Q: The target is a DUF7344 domain-containing protein from unclassified Halobacteriales.

Target sequence: MRRRFASLGGTDQADTPGPVHIPAGTVCELISNARRRAVIKRLSALDEEEATTLGELARRIAGKEYDIPPEQVSQNQRKSVYISLRQNHLPKLAETEIVVWDKRGGDISRARSVDAIAALIGLIEEACEGSEENEEGGP

Starting minibinder: RNFRYRPEAGPLTPGEREMLDILFDDLSEEEQRAFERAGTGRSFYERQLERGVEPEDLLELPQEVMAAQ

Co-folded model of the target and the binder:
């Protein structure tokens, strides 16, 4: 079937969304964690003016980790994810142009680099299919 | 015990309310009362947040303190 990479260099030239002011090493660090990748992919899927909350992100991530629909996730199941997102992952993501986090209002929304980083994540996960996703132990 | 304080102390914000709901809403009334008697229940967290304590510092408290009986 089809999806072979005909040219590996085409992405930077054809679809570059303009400068991403995030060093490559920092991007690699940010996307090295499964929960941070899930946050980035979810925010990239939001409409431009749409926002979400930490509680909703935690529910979606817990659903994936427990392999159940998000609406079946209990508060206890998402509590550990919520604490991890709030204490670790959101602060890291918010230091860059990936997310905007209104900590007091509770809203989390997309910033200008989220689509570019989500595209990189998609390429990495597709290339690694069958190798990384079979490890449940995410961080 | 070194809590950081924000400059805008005051009523709970929507984000702080969400945090408390996630921490406490699955507990039975009996469990919530036990946490209140131990001084680690929802009212303790509300008081600290209203005084301006950064939520991240409250979340560093051990889970065992929140579940202690």
């Amino acid at each position: 079937m089809r999806r072979r990479f005909a040219s590996l260099g085409g992405t930077d030239q054809a679809d570059t969304p303009g400068p991403v002011h995030i060093p490559a090493g920092t991007v690699c660090e940010l996307i090295s964690n499964a929960r941070r990748r899930a946050v980035i992919k979810r925010l990239s899927a939001l409409d431009e003016e749409e926002a979400t909350t930490l509680g909703e992100l935690a529910r979606r991530i817990a659903g994936k980790e427990y392999d159940i629909p998000p609406e079946q996730v209990s508060q206890n199941q998402r509590k550990s994810v919520y604490i991890s997102l709030r204490q670790n992952h959101l602060p890291k993501l918010a230091e860059t142009e990936i997310v905007v986090w209104d900590k007091r209002g509770g809203d989390i929304s997309r910033a200008r680099s989220v689509d570019a980083i989500a595209a990189l994540i998609g390429l990495i996960e597709e290339a690694c299919e069958g190798s990384e996703e079979n490890e449940e132990g995410g961080p | 015990r070194n809590f950081r304080y924000r400059p805008e102390a005051g009523p709970l914000t929507p984000g702080e309310r969400e945090m408390l709901d996630i921490l406490f809403d699955d507990l039975s009334e009996e469990e919530q009362r036990a946490f209140e008697r131990a001084g680690t229940g929802r009212s303790f967290y509300e008081r600290q947040l209203e005084r301006g304590v950064e939520p991240e510092d409250l979340l560093e408290l051990p889970q065992e303190v929140m579940a202690a009986q």

All structures and binding effects here are model predictions, so experiments might show something different.

Is predicted binding lower or higher after the binder substitutions T13E, D26S and P55E?

A: Much lower. In the starting binder, Thr13 hydrogen-bonds to the backbone of target Arg104, while Asp26 and Pro55 rest against target Gln75 and Arg86, respectively. The mutant has no reliable bound structure, so the loss cannot be traced to one substitution.

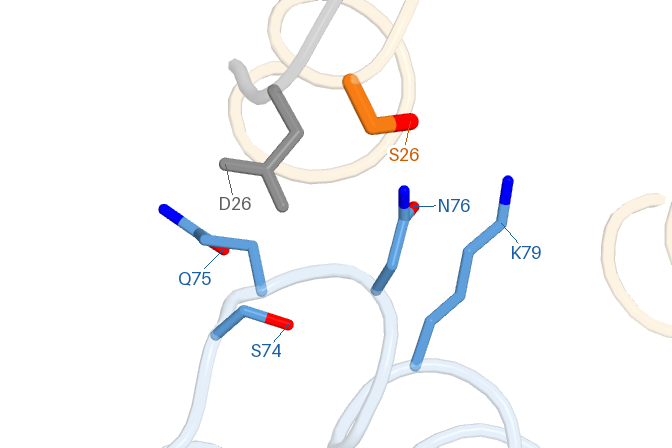
D26S is overlaid on the earlier design's pose near target Gln75, Asn76 and Lys79, with the old side chain gray, the new one orange and target residues blue. Throughout, dashed lines are the polar contacts of just the one model drawn; a bond that most other predictions lack is treated as absent in the text.

Q: How does a mutant with R6A and L59W fare against the target, compared with the start?

A: It is predicted to fare far worse. Binder Arg6 originally lies against target Arg104, and binder Leu59 against target Arg86 and Gln87. Tryptophan may be too bulky there, but without a dependable pose that is a guess.

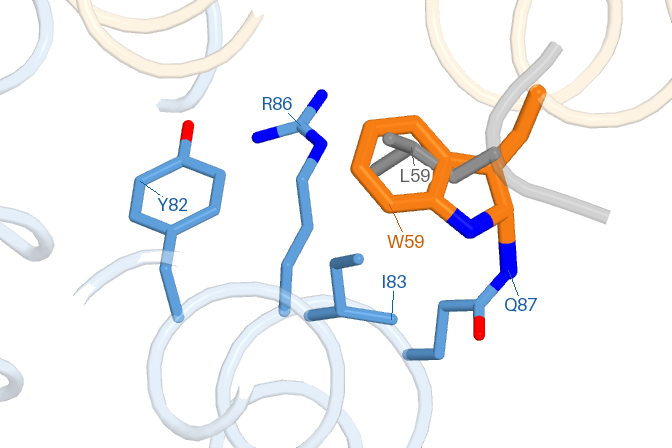
L59W is shown with target Tyr82, Ile83, Arg86 and Gln87.

Q: With M19L, D26E and L59I, would the complex be more or less stable?

A: Much less stable, by prediction. The original side chains meet target Tyr82, Gln75, Arg86 and Gln87. Although each substitution is conservative, the mutant cannot be placed with confidence, suggesting that shape matters as well as chemical class.

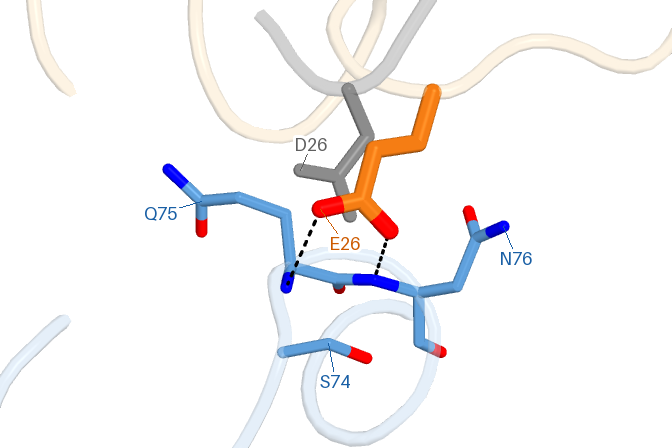
D26E is shown with target Ser74, Gln75 and Asn76.

Q: What happens to binding when the binder carries T13Q and Q63M?

A: Predicted binding improves, making this the best design so far. Binder Gln13 stays against target Arg104 but loses threonine's hydrogen bond, while the backbone of binder Pro11 gains one to that arginine. Binder Gln63 only grazes target Ile83, and methionine finds no lasting contact. The loop may sit more favorably, though neither substitution is isolated.

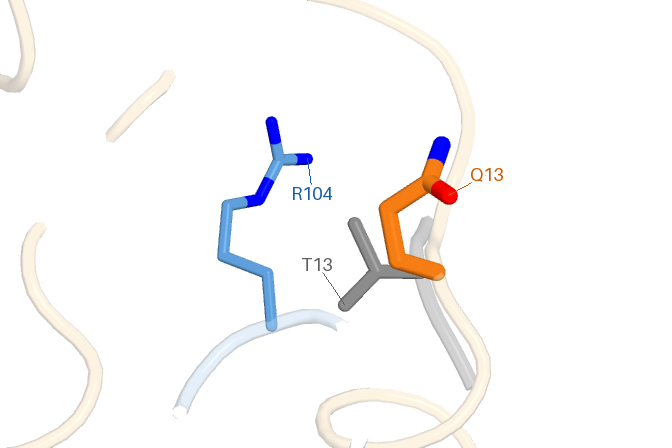
T13Q is shown with target Arg104.

Q: What would you expect adding E16Q, I22W and E60K to do to binding strength?

A: Probably weaken it greatly, as no convincing complex is predicted. Beforehand, binder Glu16 forms a salt bridge with target Arg104, Ile22 sits against target Lys79 and Tyr82, and Glu60 hydrogen-bonds to target Gln87. Losing negative charge near this basic surface could hurt, as could crowding by tryptophan.

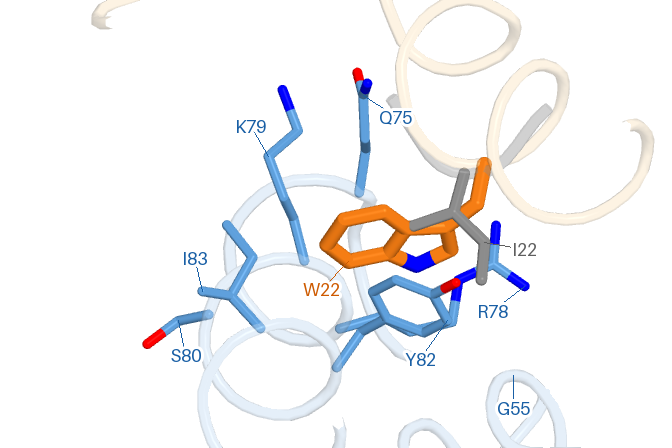
I22W is overlaid on the earlier design's pose near target Arg78, Lys79 and Tyr82.

Q: Are T40V, E56D and P62Y expected to increase affinity?

A: Yes, an increase is expected, and all three are carried forward. In the binder's fourth helix, Asp56 keeps glutamate's salt bridge to target Lys103 and trades contact with target Gln87 for a bridge to Arg86. Unlike proline, binder Tyr62 reaches target Lys79, lying against it and forming a hydrogen bond. Either change could help, while binder position 40 has no lasting contact before or after.

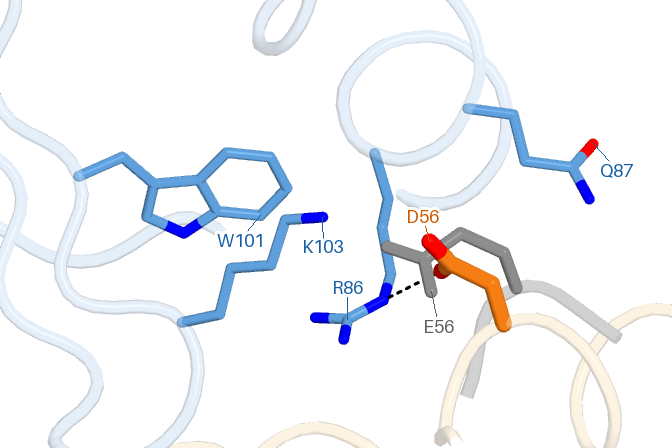
E56D is shown with target Arg86, Gln87, Trp101 and Lys103.

Q: Is binding lower or higher after P11R, Q13T and P55F?

A: Predicted binding is lower. Binder Thr13 regains its hydrogen bond to target Arg104, and binder Phe55 reaches target Arg86. However, binder Arg11 finds no steady partner, and binder Gly15 loses its backbone hydrogen bond to target Arg104. Disturbing that region may outweigh the gains.

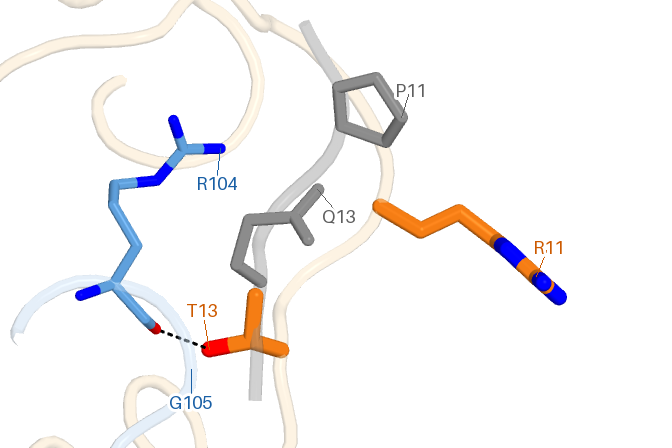
Q13T and P11R are shown with target Arg104 and Gly105.

Q: How does a mutant with Q13E and E16N compare with the best design so far?

A: It is predicted to fare about equally and is not kept. Binder Glu13 leans on target Arg104 as glutamine does, while the shorter, neutral Asn16 gives up the salt bridge to it. That bridge seems dispensable here, perhaps because binder Glu13 keeps a negative charge nearby.

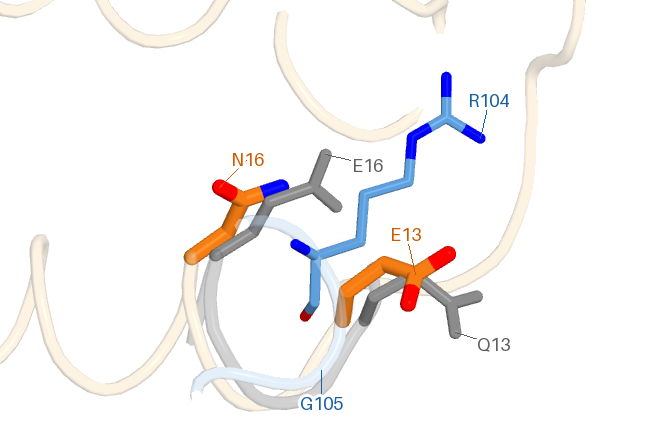
Q13E and E16N are shown with target Arg104 and Gly105.

Q: Would E18L and I22D make the complex more or less stable?

A: Less stable, as modelled. Binder Leu18 touches target Gly106 but cannot make glutamate's hydrogen bonds to target Thr53 and Gly55. Binder Asp22 hydrogen-bonds to target Arg78 and Tyr82 but loses isoleucine's packing against Arg78 and Lys79. Swapping polar and nonpolar character apparently suits this part of the binder's first helix poorly.

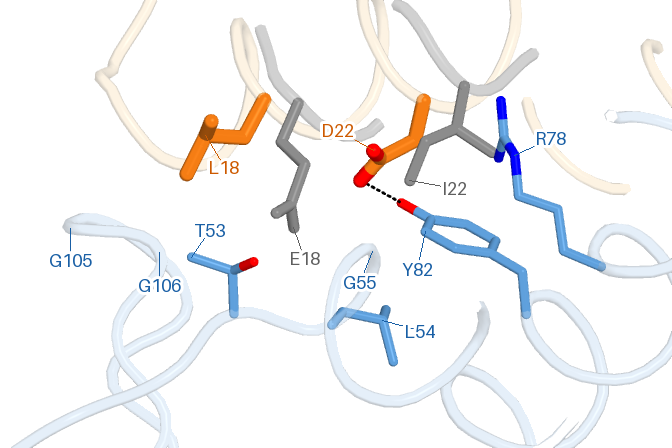
I22D and E18L are shown with target Thr53, Gly55, Arg78, Tyr82 and Gly106.

Q: What happens to binding with G15D, E18W and D26Y?

A: It probably deteriorates sharply, with no trustworthy pose predicted. Binder Gly15 normally bonds backbone to backbone with target Arg104, an approach that a side chain might obstruct. Binder Glu18 bonds to target Thr53 and Gly55, and binder Asp26 touches target Gln75. The three effects cannot be separated.

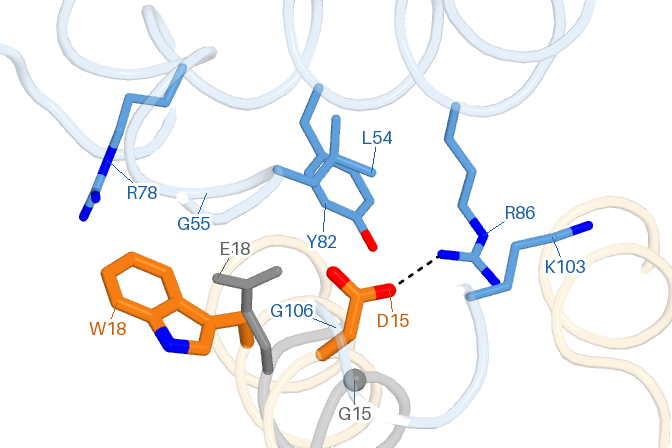
E18W and G15D are shown with target Gly55, Tyr82, Lys103 and Gly106.

Q: What would you expect E8L, I22V and D56S to do to binding strength, if anything?

A: Essentially nothing is predicted to change, so they are not kept. Binder position 8 only brushes target Arg104 either way. Binder Val22 loses target Arg78 but still meets Lys79 and Tyr82. Binder Ser56 exchanges the salt bridges for a backbone hydrogen bond to target Gln87, so those bridges appear nonessential.

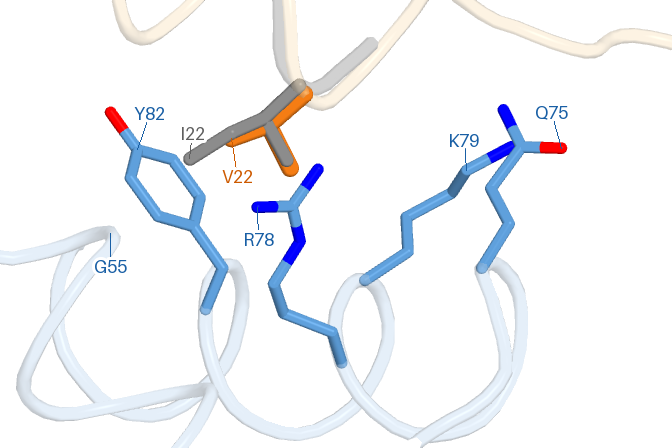
I22V is shown with target Arg78, Lys79 and Tyr82.

Q: Are R6K, E16Q and M19L expected to increase affinity?

A: No, a decrease is expected. Binder Leu19 keeps methionine's contacts with target Tyr82 and Arg86. However, binder Lys6 loses touch with target Arg104, and binder Gln16 cannot form the salt bridge. A looser hold on that arginine is a plausible cause.

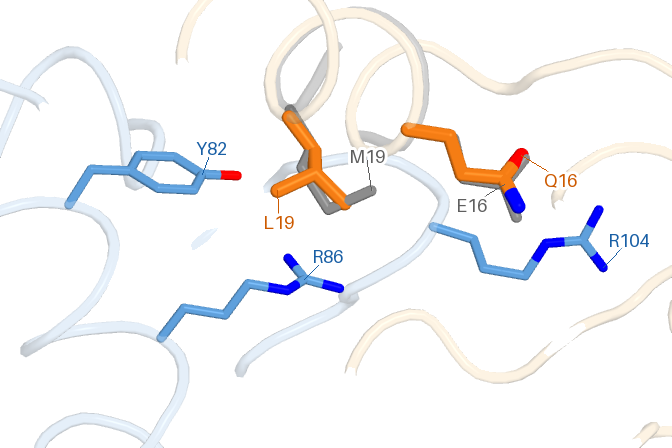
M19L and E16Q are shown with target Tyr82, Arg86 and Arg104.

Q: Is binding lower or higher after Q13T, M19F and I22F?

A: It is computed to be far lower. Binder Thr13 recovers its hydrogen bond to target Arg104, and binder Phe22 extends to target Gln75. Yet binder position 19 loses target Tyr82, and binder Arg6 stops resting on target Arg104. The neighboring rings may crowd each other, though the contacts do not explain so large a drop.

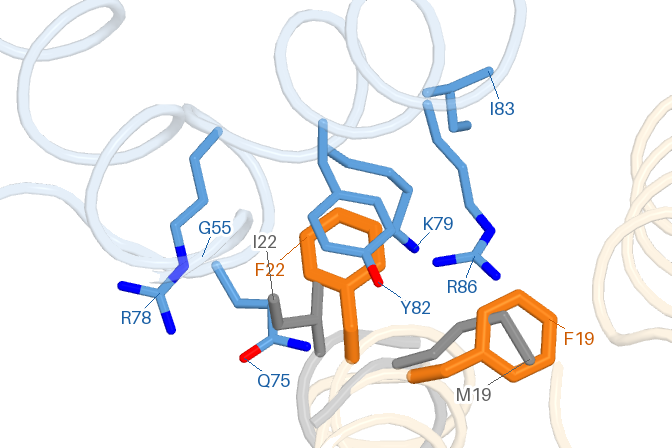
I22F and M19F are shown with target Gln75, Arg78, Lys79, Tyr82 and Arg86.

Q: How does a mutant with M19F, D26Y and E30A compare with the best design so far?

A: It is predicted to fare better and takes its place. With Ile22 beside it, binder Phe19 keeps methionine's contacts with target Tyr82 and Arg86, both suitable partners for an aromatic ring. Binder Tyr26 meets target Gln75 as aspartate does, and binder position 30 stays off the interface. Binder Leu23 also gains contact with target Ile83. Closer packing may explain the gain, but no substitution earns sole credit.

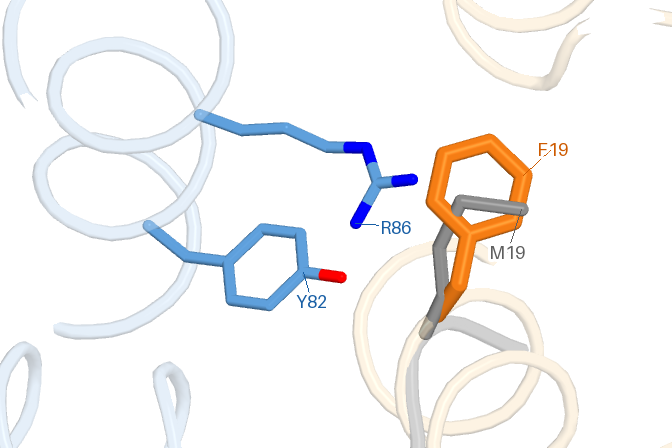
M19F is shown with target Tyr82 and Arg86.

Q: If P11E, Q13T and F19M went in, would the complex be more or less stable?

A: It is predicted to be less stable. Binder Met19 keeps the same partners, and Thr13 adds a hydrogen bond to target Arg104. However, binder Glu11 loses proline's backbone bond to that arginine, and binder Pro14 and Gly15 release target Gly105. Proline's rigidity may help shape this loop.

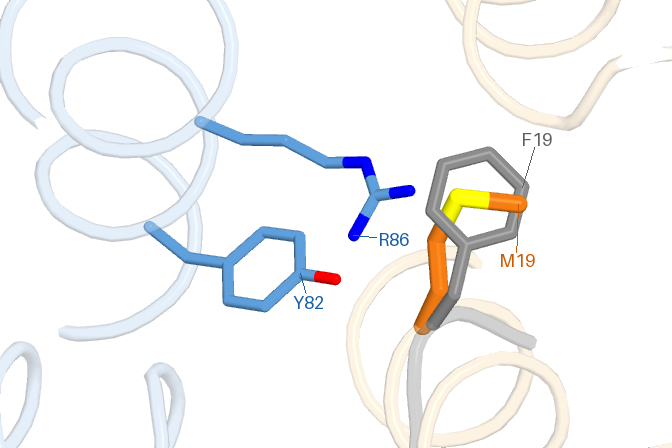
F19M is shown with target Tyr82 and Arg86.

Q: What happens to binding with Q13E, E54Y and L59V?

A: Predicted binding deteriorates. Binder Glu13 stays on target Arg104, while binder Tyr54 loses a marginal contact with target Lys103. The shorter binder Val59 keeps target Gln87 but no longer reaches Ile83, which binder Leu23 also leaves. Uncovering that nonpolar side chain is a likely cost.

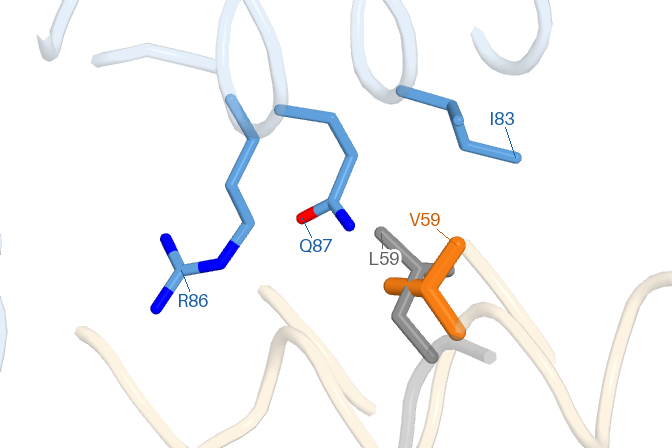
L59V is shown with target Ile83, Arg86 and Gln87.

Q: What would you expect G15F, I22Q and L27A to do to binding strength?

A: A large weakening is expected, and the mutant's placement is uncertain. A ring replacing binder Gly15 could block its backbone bonds to target Arg104 and Gly105. Glutamine may poorly replace binder Ile22 against target Arg78, Lys79 and Tyr82. Binder Leu27 only skims target Lys79 beforehand.

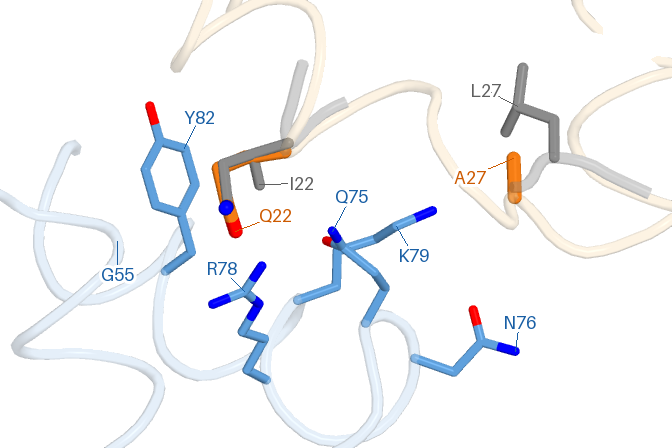
I22Q and L27A are shown with target Gln75, Arg78, Lys79 and Tyr82.

Q: Are R6D, E16D and Y62D expected to increase affinity?

A: No, a decrease is expected. Binder Asp16 keeps the salt bridge to target Arg104, and binder Asp62 replaces tyrosine's hydrogen bond with a bridge to target Lys79. But binder Asp6 leaves target Arg104, and binder Leu23 loses target Lys79 and Ile83. Better charge matching apparently does not repay the lost packing.

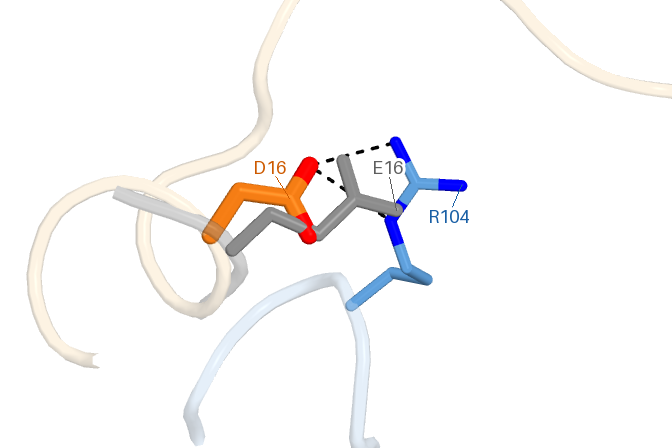
E16D is shown with target Arg104.

Q: Which design is best overall?

A: The one carrying T13Q, M19F, D26Y, E30A, T40V, E56D, P62Y and Q63M. It is predicted to bind far better than the start, with a confidently modelled interface.

Its sequence is: RNFRYRPEAGPLQPGEREFLDILFDYLSEAEQRAFERAGVGRSFYERQLERGVEPDDLLELYMEVMAAQ

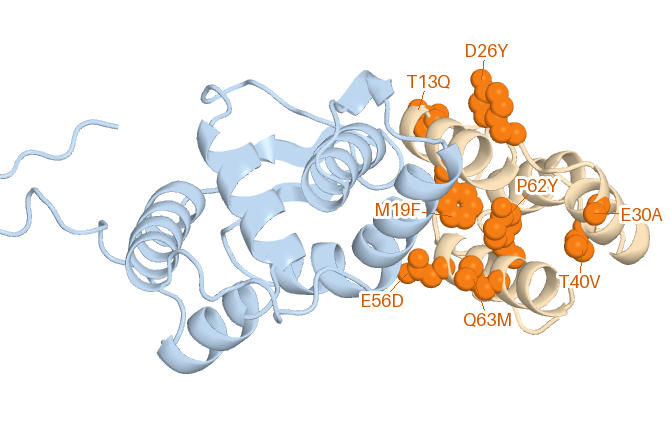
The final complex is shown with the target pale blue, the binder pale orange and side chains that differ from the start as orange spheres.

Q: What does this target want from a binder?

A: The predictions favor a close fit in two regions, though every mutant combines substitutions, so individual preferences are inferences. Around target Arg104 and Gly105, they favor the binder's Arg6, despite its like charge, along with rigid Pro11, glutamine over threonine at 13 and tiny Gly15. An acidic side chain at binder position 16, or perhaps 13, also seems useful. Nearby, binder Glu18 supplies hydrogen bonds to target Thr53 and Gly55.

Along the target's helical stretch from Gln75 to Gln87, they favor nonpolar packing by the binder's aromatic Phe19, a modest branched residue at 22, Leu23 and Leu59. Binder Tyr26, Asp56, Tyr62 and Met63 complete this face in the final design, meeting target Gln75, Arg86, Lys79 and Ile83, respectively.

The predictions disfavor mutants that replace binder Arg6, Pro11, Gly15, Glu18 or Leu59, or put a large aromatic or polar residue at 22. Although the site is rich in positive charge, they favor preserving the fit over simply adding acidic residues.